A nanobody against an Allokutzneria universal stress protein

The starting design is a nanobody that rests all three CDR loops, and some framework, against a largely helical face of an Allokutzneria universal stress protein family member. Every structure and binding effect here is predicted; none is measured.

Target: MPATAVVRVPEPRTGTRRPCARVVVGIDGSYWSDMALTWAARHASRTDADLRIVSRQDPNPLPGLLAASTGSRLLVLGCRGDQHRAFGLGALVLPVAGSARCDTLVVRGRWHAIAGHQGLVTAIINGGNQDTAVLRAANRIAKVYGSALRVHTRSDGNALDAVFRATDSDILVVARGDAARCGTVTRFALHHAPCPVLVVRQR

Starting design: QVQLVESGGGLVQAGGSLRLSCAASGFAIKYFMMAWYRQAPGKEREWVAAIGGLQGYAKYADSVKGRFTISRDNAKNTVYLQMNSLKPEDTAVYYCYVNTYSDYWGQGTQVTVSA

Computed backbone of the complex, before any changes:
């Protein structure tokens, strides 16, 4: 299996091509990586982006995934590998989400959310300096799909409860937190959200 | 351009079977989640089944689980819905669906199940 592959997703005729943004997806042959690929292909199609597939070939794939995130619009991963599909969060998810050089989308949760059937994006903000980045990312992705945007603020209650209860959302949007690692709300979302989680990197 | 063309609908007695086909063009189906929906007269369109992922993982609505099978042939760029043990309440227009550049729907194929 090659270390990387670039797949050009078909697009409507436009007469002129221009440089395309890049969506990167990491795959390892597992169920969740297949769901991540499906999500990434749809997103790349909707945003006229190139899809770059990074398959596991290295015993330590973290450096390669981080390198691939440089200059990319989005990095997409499945929430866990195929070894024990019901267990835990994959070992690469937190390091990648915490250190990627672009936003990271982690595919998890219910099939209807992964498929985008519900038409709702939920953003969680906390009154901090990352809120603007979260809101901009959430608004952009909601517009891509024609989805409604719901914003959960500190005054709306406990953020961890909001994550747990986001069963009506196709995407939950959260800030990465610390530059070197994910914050508490983001870690909870990556473990428990009923839908894909977009981890927004502050610029 | 993305186009979806359904076929295989018809009239069948309860307990019978039909196989629907959705021929896709303008994109490679193996990268996308493909779905079947149906709409009975006077009712809202409802999801029936979906297939996605490189390995072709399938999902079903509870009302059809065990009776319907979604499958695909990536070489023919075609999705199928095998419908067994048909009931009068399965009577509907069946639509193929994909979400790529936009939401795309086929024209639909009528399935009628007589008592």
């Amino acid at each position: 299996m090659p270390a990387t592959a670039v797949v050009r997703v078909p697009e409507p005729r436009t007469g002129t091509r221009r440089p395309c943004a890049r969506v990167v997806v990491g795959i390892d042959g597992s169920y969740w990586s297949d769901m991540a690929l499906t999500w990434a292909a749809r997103h790349a199609s909707r945003t006229d982006a190139d899809l770059r597939i990074v398959s596991r070939q290295d015993p330590n794939p973290l450096p390669g995934l981080l390198a691939a995130s440089t200059g990319s619009r989005l990095l997409v991963l499945g929430c866990r590998g195929d070894q024990h599909r019901a267990f835990g969060l994959g070992a690469l998810v937190l390091p990648v989400a915490g250190s990627a050089r672009c936003d990271t989308l982690v595919v998890r949760g219910r099939w209807h959310a992964i498929a985008g059937h519900q038409g709702l994006v939920t953003a969680i903000i906390n009154g901090g300096n990352q809120d603007t980045a979260v809101l901009r990312a959430a608004n952009r992705i909601a517009k891509v799909y024609g989805s409604a945007l719901r914003v959960h603020t500190r005054s709306d209650g406990n953020a961890l409860d909001a994550v747990f209860r986001a069963t009506d959302s196709d995407i939950l949007v959260v800030a990465r937190g610390d530059a070197a690692r994910c914050g508490t709300v983001t870690r909870f979302a990556l473990h428990h959200a009923p839908c894909p989680v977009l981890v927004v990197r502050q610029r | 351009q993305v186009q979806l063309v359904e076929s295989g609908g018809g009239l069948v007695q309860a307990g019978g079977s039909l196989r629907l086909s959705c021929a896709a063009s303008g994109f490679a189906i193996k990268y996308f989640m493909m779905a079947w929906y149906r709409q009975a007269p006077g009712k809202e369109r409802e999801w029936v089944a979906a297939i996605g992922g490189l390995q072709g993982y399938a999902k079903y609505a509870d009302s059809v689980k065990g009776r319907f099978t979604i499958s695909r042939d990536n070489a023919k760029n075609t999705v199928y819905l095998q419908m067994n043990s048909l009931k009068p309440e399965d009577t509907a227009v069946y639509y193929c669906y994909v979400n790529t550049y936009s939401d795309y729907w086929g024209q639909g194929t009528q399935v009628t199940v007589s008592a």

Numbering is sequential along each chain, not by antibody convention. CDR1 reaches target Val7 and Val9, CDR2 follows the helix carrying target Asp34 and Thr38, and CDR3 meets target Arg42 and Arg46. Each variant edits the best nanobody so far, called the working design.

What happens with Gly52→Leu/Asn99→Asp?

Prediction: a large gain, and both edits enter the working design. Leu52 rests against target Met35 and Thr38, which glycine hardly reached. Asp99 replaces a hydrogen bond to target Arg46 with salt bridges to target Arg42 and Arg46. Elsewhere, binder Tyr31 picks up target Leu37, while binder Tyr37 loses its hydrogen bond to target His117. Packing and charge pairing may both help, but their shares cannot be separated.

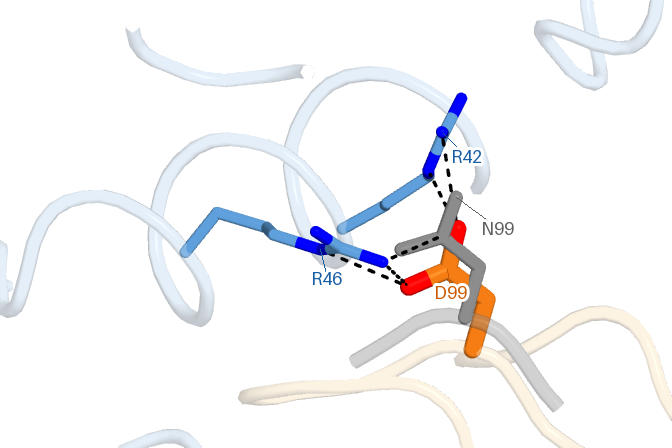
Asn99→Asp beside target Arg42 and Arg46, with the old side chain gray, the new one orange and target residues blue. The close-ups each come from a single predicted structure, whose polar contacts are dashed; the text follows the consensus of the predictions, so the two can differ.

How does Tyr57→Lys fare?

Prediction: a large loss. The tyrosine lies against target Tyr31, Asp34 and Met35, and the variant cannot be placed reliably. A flexible, charged chain probably substitutes poorly for that broad ring.

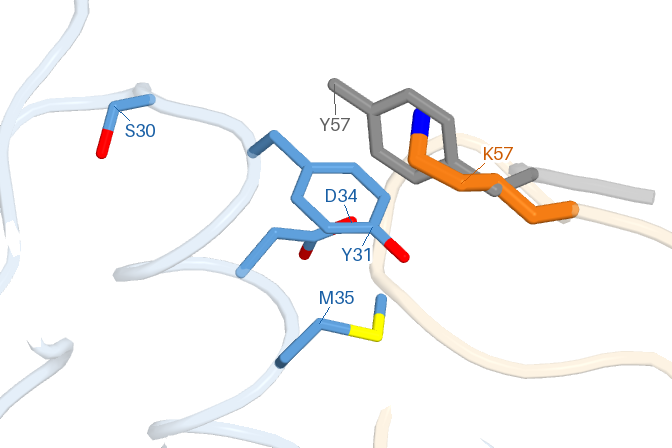
Tyr57→Lys with target Tyr31, Asp34 and Met35.

What about Met33→Val/Gly53→Lys?

Prediction: the loss is large, with no dependable pose. Met33 had covered target Trp111 and Ala115, and the Gly53 backbone had hydrogen-bonded to target Thr38. Lost reach, crowding at the helix, or both could be responsible.

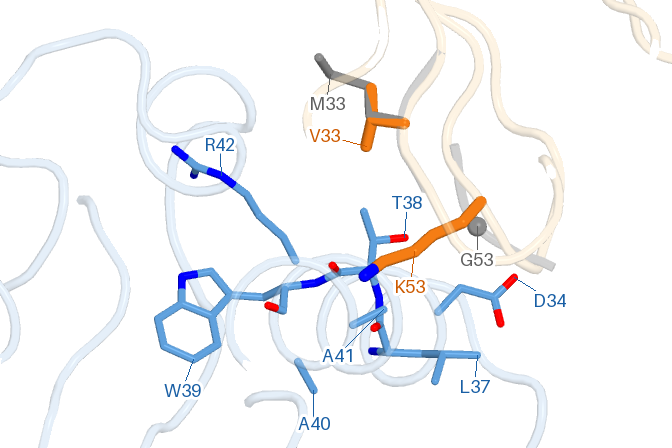
Met33→Val/Gly53→Lys laid onto the earlier pose, near target Asp34, Leu37 and Thr38.

Where does Leu54→Lys/Lys59→Leu lead?

Prediction: to a large loss, and an uncertain placement. Leu54 had offered a nonpolar surface to target Leu37, while Lys59 lay along target Trp111 and hydrogen-bonded to target Tyr31. Each replacement seems ill suited to the job it inherits.

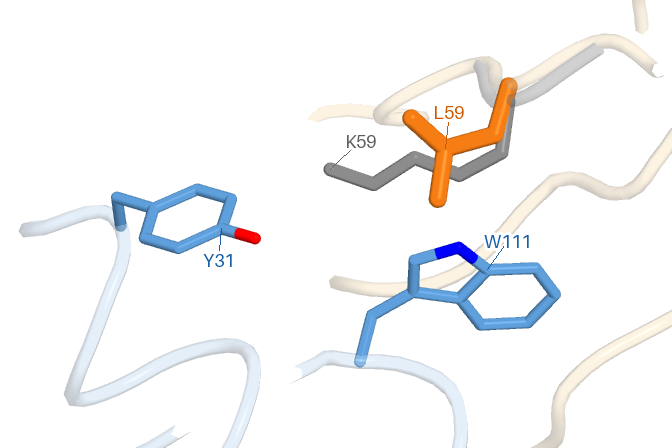
Lys59→Leu laid onto the earlier pose, beside target Tyr31 and Trp111.

What should we expect from Tyr31→Ile/Gly53→Pro?

Prediction: a large loss, without a trustworthy pose. The edits remove the binder's ring from target Val7 and Leu37 and constrain the backbone that bonds to target Thr38. Either might be costly.

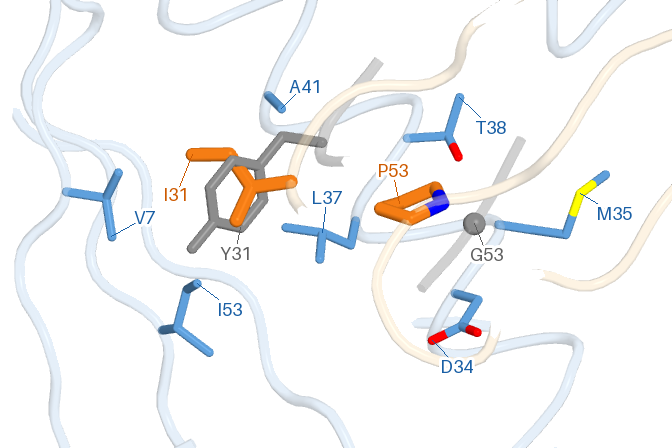
Tyr31→Ile/Gly53→Pro with target Val7, Leu37 and Thr38.

What does Leu52→Tyr do?

Prediction: it brings a large loss. Tyr52 keeps target Met35, reaches target Trp111 and hydrogen-bonds to target Tyr31, but leaves target Thr38. Binder Lys59 also loses its own bond to target Tyr31. The new contacts apparently fail to repay those they displace.

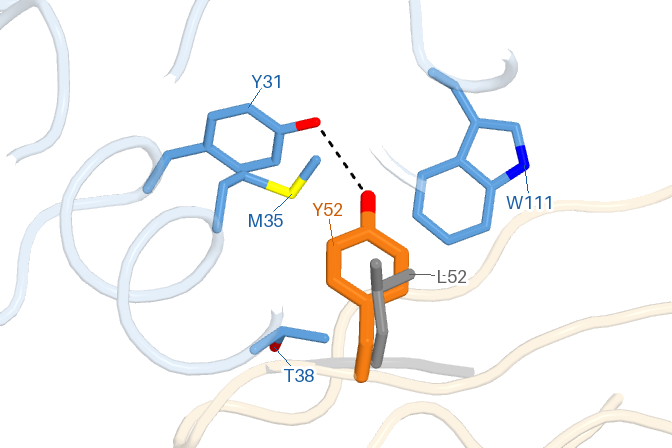
Leu52→Tyr among target Tyr31, Met35, Thr38 and Trp111.

How does the binder respond to Tyr31→Lys?

Prediction: with a large loss, and no settled binding mode. The ring had rested on target Val7 and Leu37, a nonpolar patch that probably offers a charged group little compensation for leaving water.

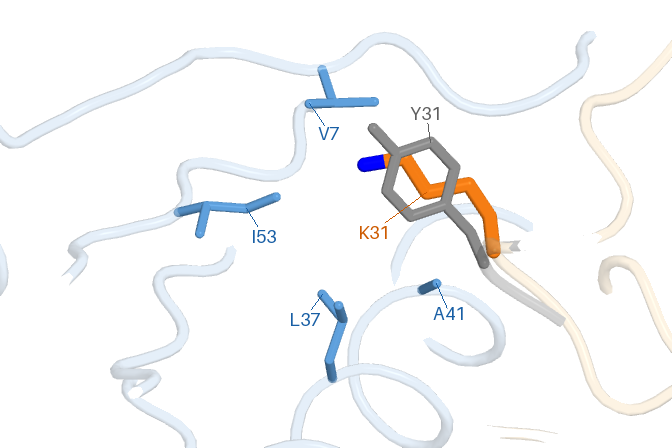
Tyr31→Lys laid onto the earlier pose, near target Val7, Leu37, Ala41 and Ile53.

What follows from Gly53→His?

Prediction: a large loss, with the pose unresolved. Glycine brings its backbone close enough to bond with target Thr38, and that approach likely leaves no room for a ring.

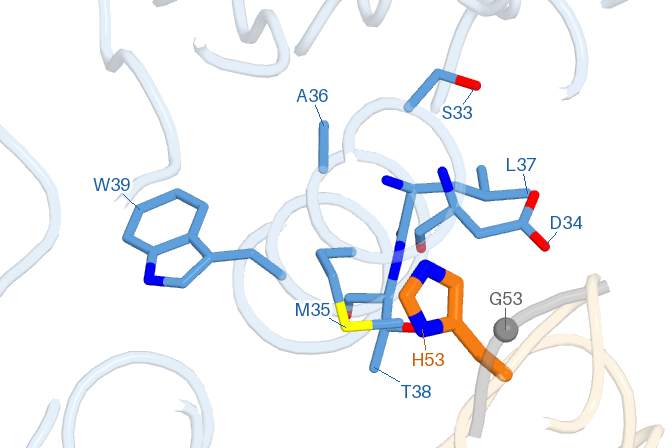
Gly53→His laid onto the earlier pose, by target Asp34, Leu37 and Thr38.

How about Tyr101→Thr/Ser102→Gln?

Prediction: a gain, so both edits are carried forward. Tyr101 had a backbone hydrogen bond to target Ser45, whereas Thr101 sits against target Glu11. Position 102 only grazes target Arg46, before and after. These contacts do not readily explain the improvement.

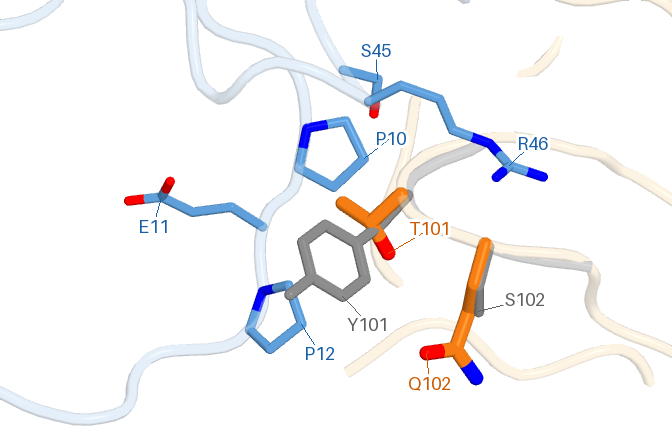
Tyr101→Thr/Ser102→Gln with target Pro10, Glu11, Ser45 and Arg46.

What comes of Tyr31→Phe/Lys59→Val?

Prediction: a large loss. Phe31 keeps target Val7 and Leu37. Val59 still meets target Trp111, as binder Met33 now does, but cannot make lysine's hydrogen bond to target Tyr31. That bond or the binder's missing tyrosine hydroxyl may matter; the pair cannot tell us which.

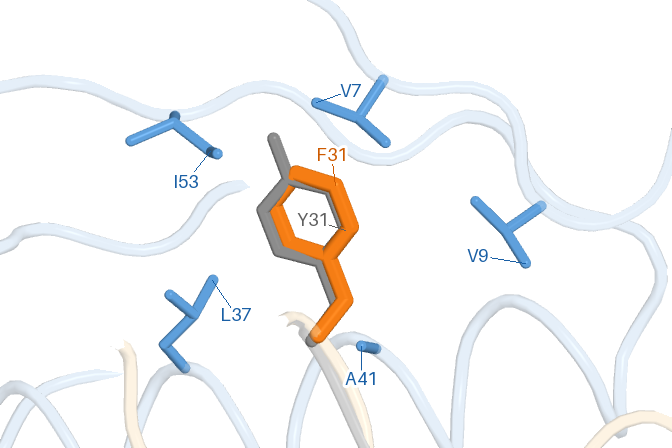
Tyr31→Phe beside target Val7, Val9 and Leu37.

What if we make Thr101→Tyr?

Prediction: a loss. The ring spreads over target Pro10, Glu11, Pro12 and Ser45, where threonine met only Glu11, and binder Thr100 adds a backbone bond to target Arg46. The contacts do not explain the result, but with binder Gln102 held constant, threonine itself is favored here.

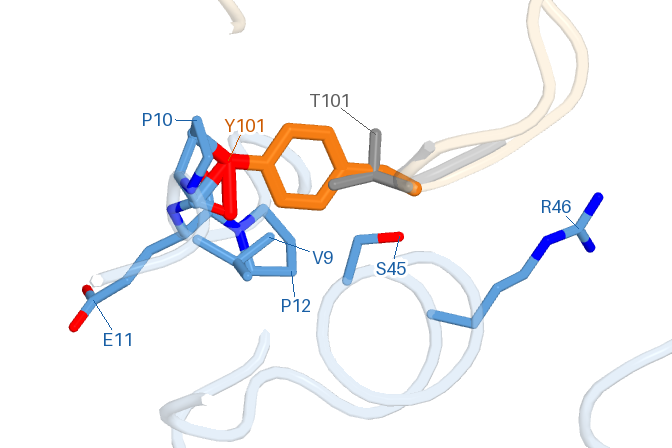
Thr101→Tyr with target Pro10, Glu11, Pro12 and Ser45.

How does Tyr31→Val/Thr100→Asn compare?

Prediction: it shows a large loss. Val31 touches target Ala41 instead of Val7 and Leu37, while position 100 stays at the margin of the interface. Losing the ring's reach is the likelier cause, though it is not isolated.

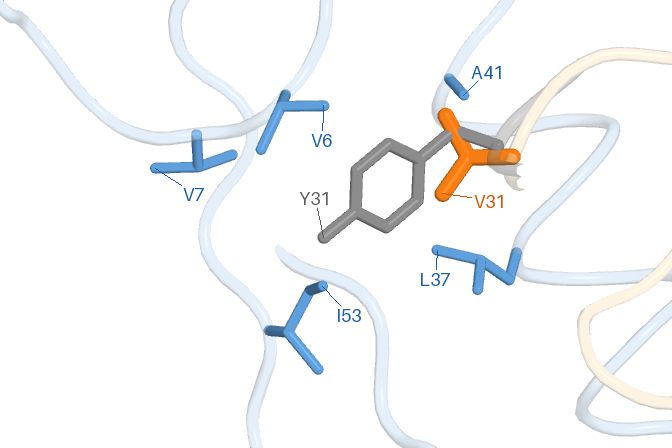
Tyr31→Val near target Val7, Leu37 and Ala41.

What is the effect of Gly53→Arg?

Prediction: a large loss, and no credible placement. Arginine is flexible, but its bulk probably still obstructs the backbone's approach to target Thr38.

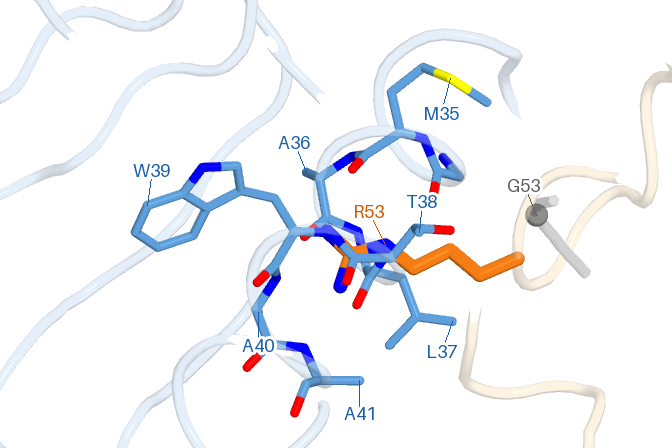
Gly53→Arg laid onto the earlier pose, by target Asp34, Leu37 and Thr38.

Which way does Gly26→Arg/Tyr57→Val go?

Prediction: to a large loss. Gly26 merely brushed target Pro10, whereas Arg26 puts positive charge near target Arg13. Val57 keeps target Tyr31 and Met35 but gives up Asp34. Repulsion and reduced packing are both plausible costs.

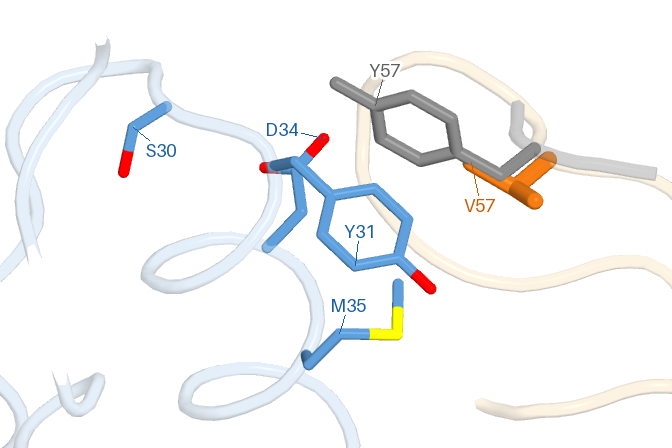
Tyr57→Val with target Tyr31, Asp34 and Met35.

What do we get from Phe32→Glu/Gly53→Lys?

Prediction: a large loss, leaving the pose in doubt. Phe32 had nestled among target Val9, Ala41, Arg42 and Ser45. Glutamate may suit that partly nonpolar site poorly, but lysine crowding the backbone bond to target Thr38 could be enough alone.

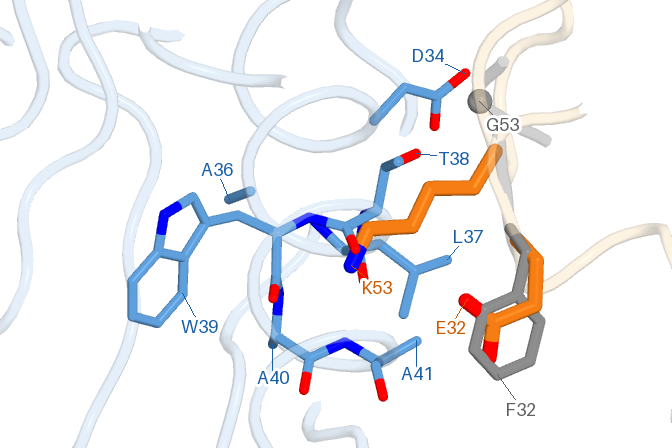
Phe32→Glu/Gly53→Lys laid onto the earlier pose, near target Leu37, Thr38 and Ala41.

How does Asp103→Ile turn out?

Prediction: a gain, and Ile103 joins the working design. A salt bridge to target Arg46 gives way to a glancing contact, while binder Met33 gains contact with target Trp111. Perhaps the bridge is dispensable because binder Asp99 already pairs with that arginine, but the contacts leave the reason open.

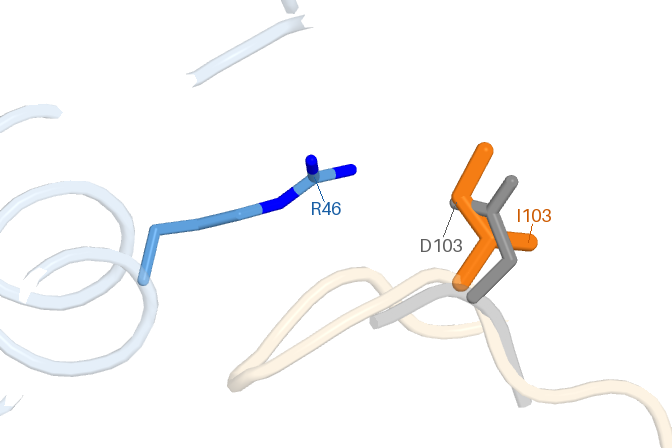
Asp103→Ile beside target Arg46.

What does Gly53→Leu bring?

Prediction: a large loss. The bond to target Thr38 goes, and leucine finds no steady partner. Binder Leu54 and Gln55 lose their backbone bonds to target Asp34, although Gln55 makes new contacts with it, and binder Tyr57 leaves target Met35. A side chain here seems to dislodge the surrounding loop.

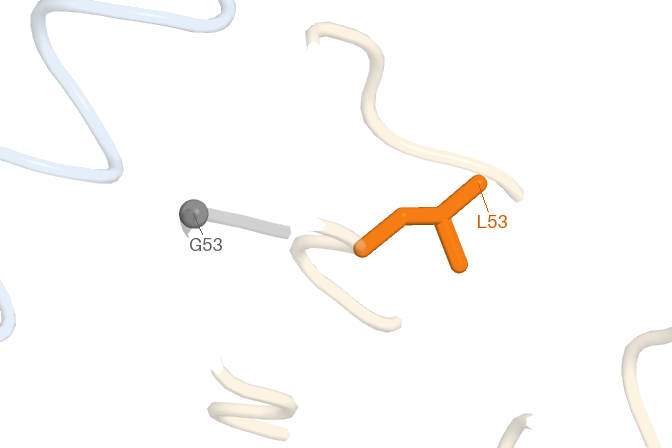
Gly53→Leu with the old binder laid onto the new pose and no target residue near enough to draw.

What results from Lys59→Gln/Asp99→Met?

Prediction: the loss is large. Gln59 stays against target Trp111 without the hydrogen bond to target Tyr31. Met99 touches target Arg42, Arg46 and Tyr145 but forfeits the salt bridge to Arg46. New backbone bonds from binder Thr101 to target Ser45 and Arg46 apparently do not compensate, and either edit could be responsible.

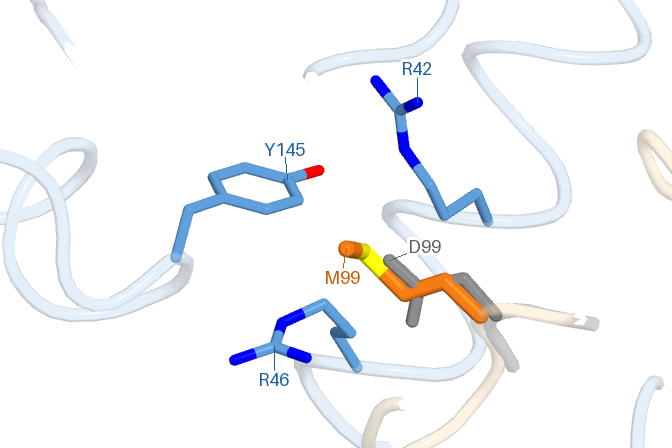
Asp99→Met with target Arg42, Arg46 and Tyr145.

The best design overall carries Gly52→Leu/Asn99→Asp/Tyr101→Thr/Ser102→Gln/Asp103→Ile, a large predicted gain over the start with a confidently modelled interface.

Final design: QVQLVESGGGLVQAGGSLRLSCAASGFAIKYFMMAWYRQAPGKEREWVAAILGLQGYAKYADSVKGRFTISRDNAKNTVYLQMNSLKPEDTAVYYCYVDTTQIYWGQGTQVTVSA

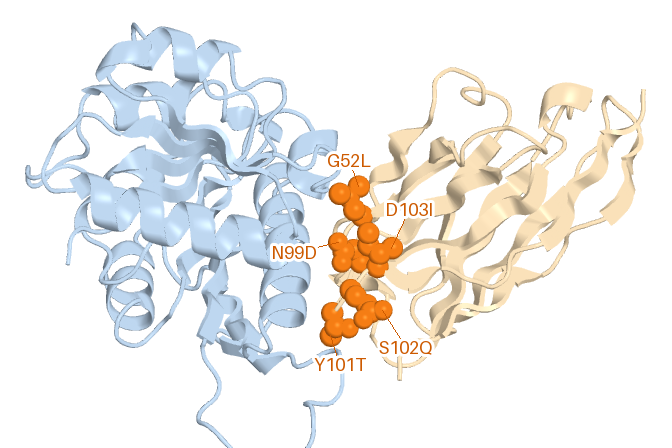
The whole final complex, with the target pale blue, the binder pale orange and side chains that differ from the start as orange spheres.

So what does this target want? The predictions favor a CDR2 backbone held close to target Asp34 and Thr38, with glycine at binder position 53, leucines on either side and tyrosine at 57. They favor keeping binder Tyr31 and Phe32 over the nonpolar surface around target Val7, Val9 and Leu37, and binder Met33 and Lys59 against target Trp111, the lysine also bonding to target Tyr31. In CDR3 they prefer aspartate at 99, facing the target's arginines, threonine over tyrosine at 101, and isoleucine over aspartate at 103. The evidence for binder positions 32, 33, 54, 59 and 99 comes only from paired edits.

The predictions argue against adding a side chain at binder position 53, putting tyrosine at 52, or replacing the rings at 31 and 57 with lysine, and against assuming that more contacts make a better design.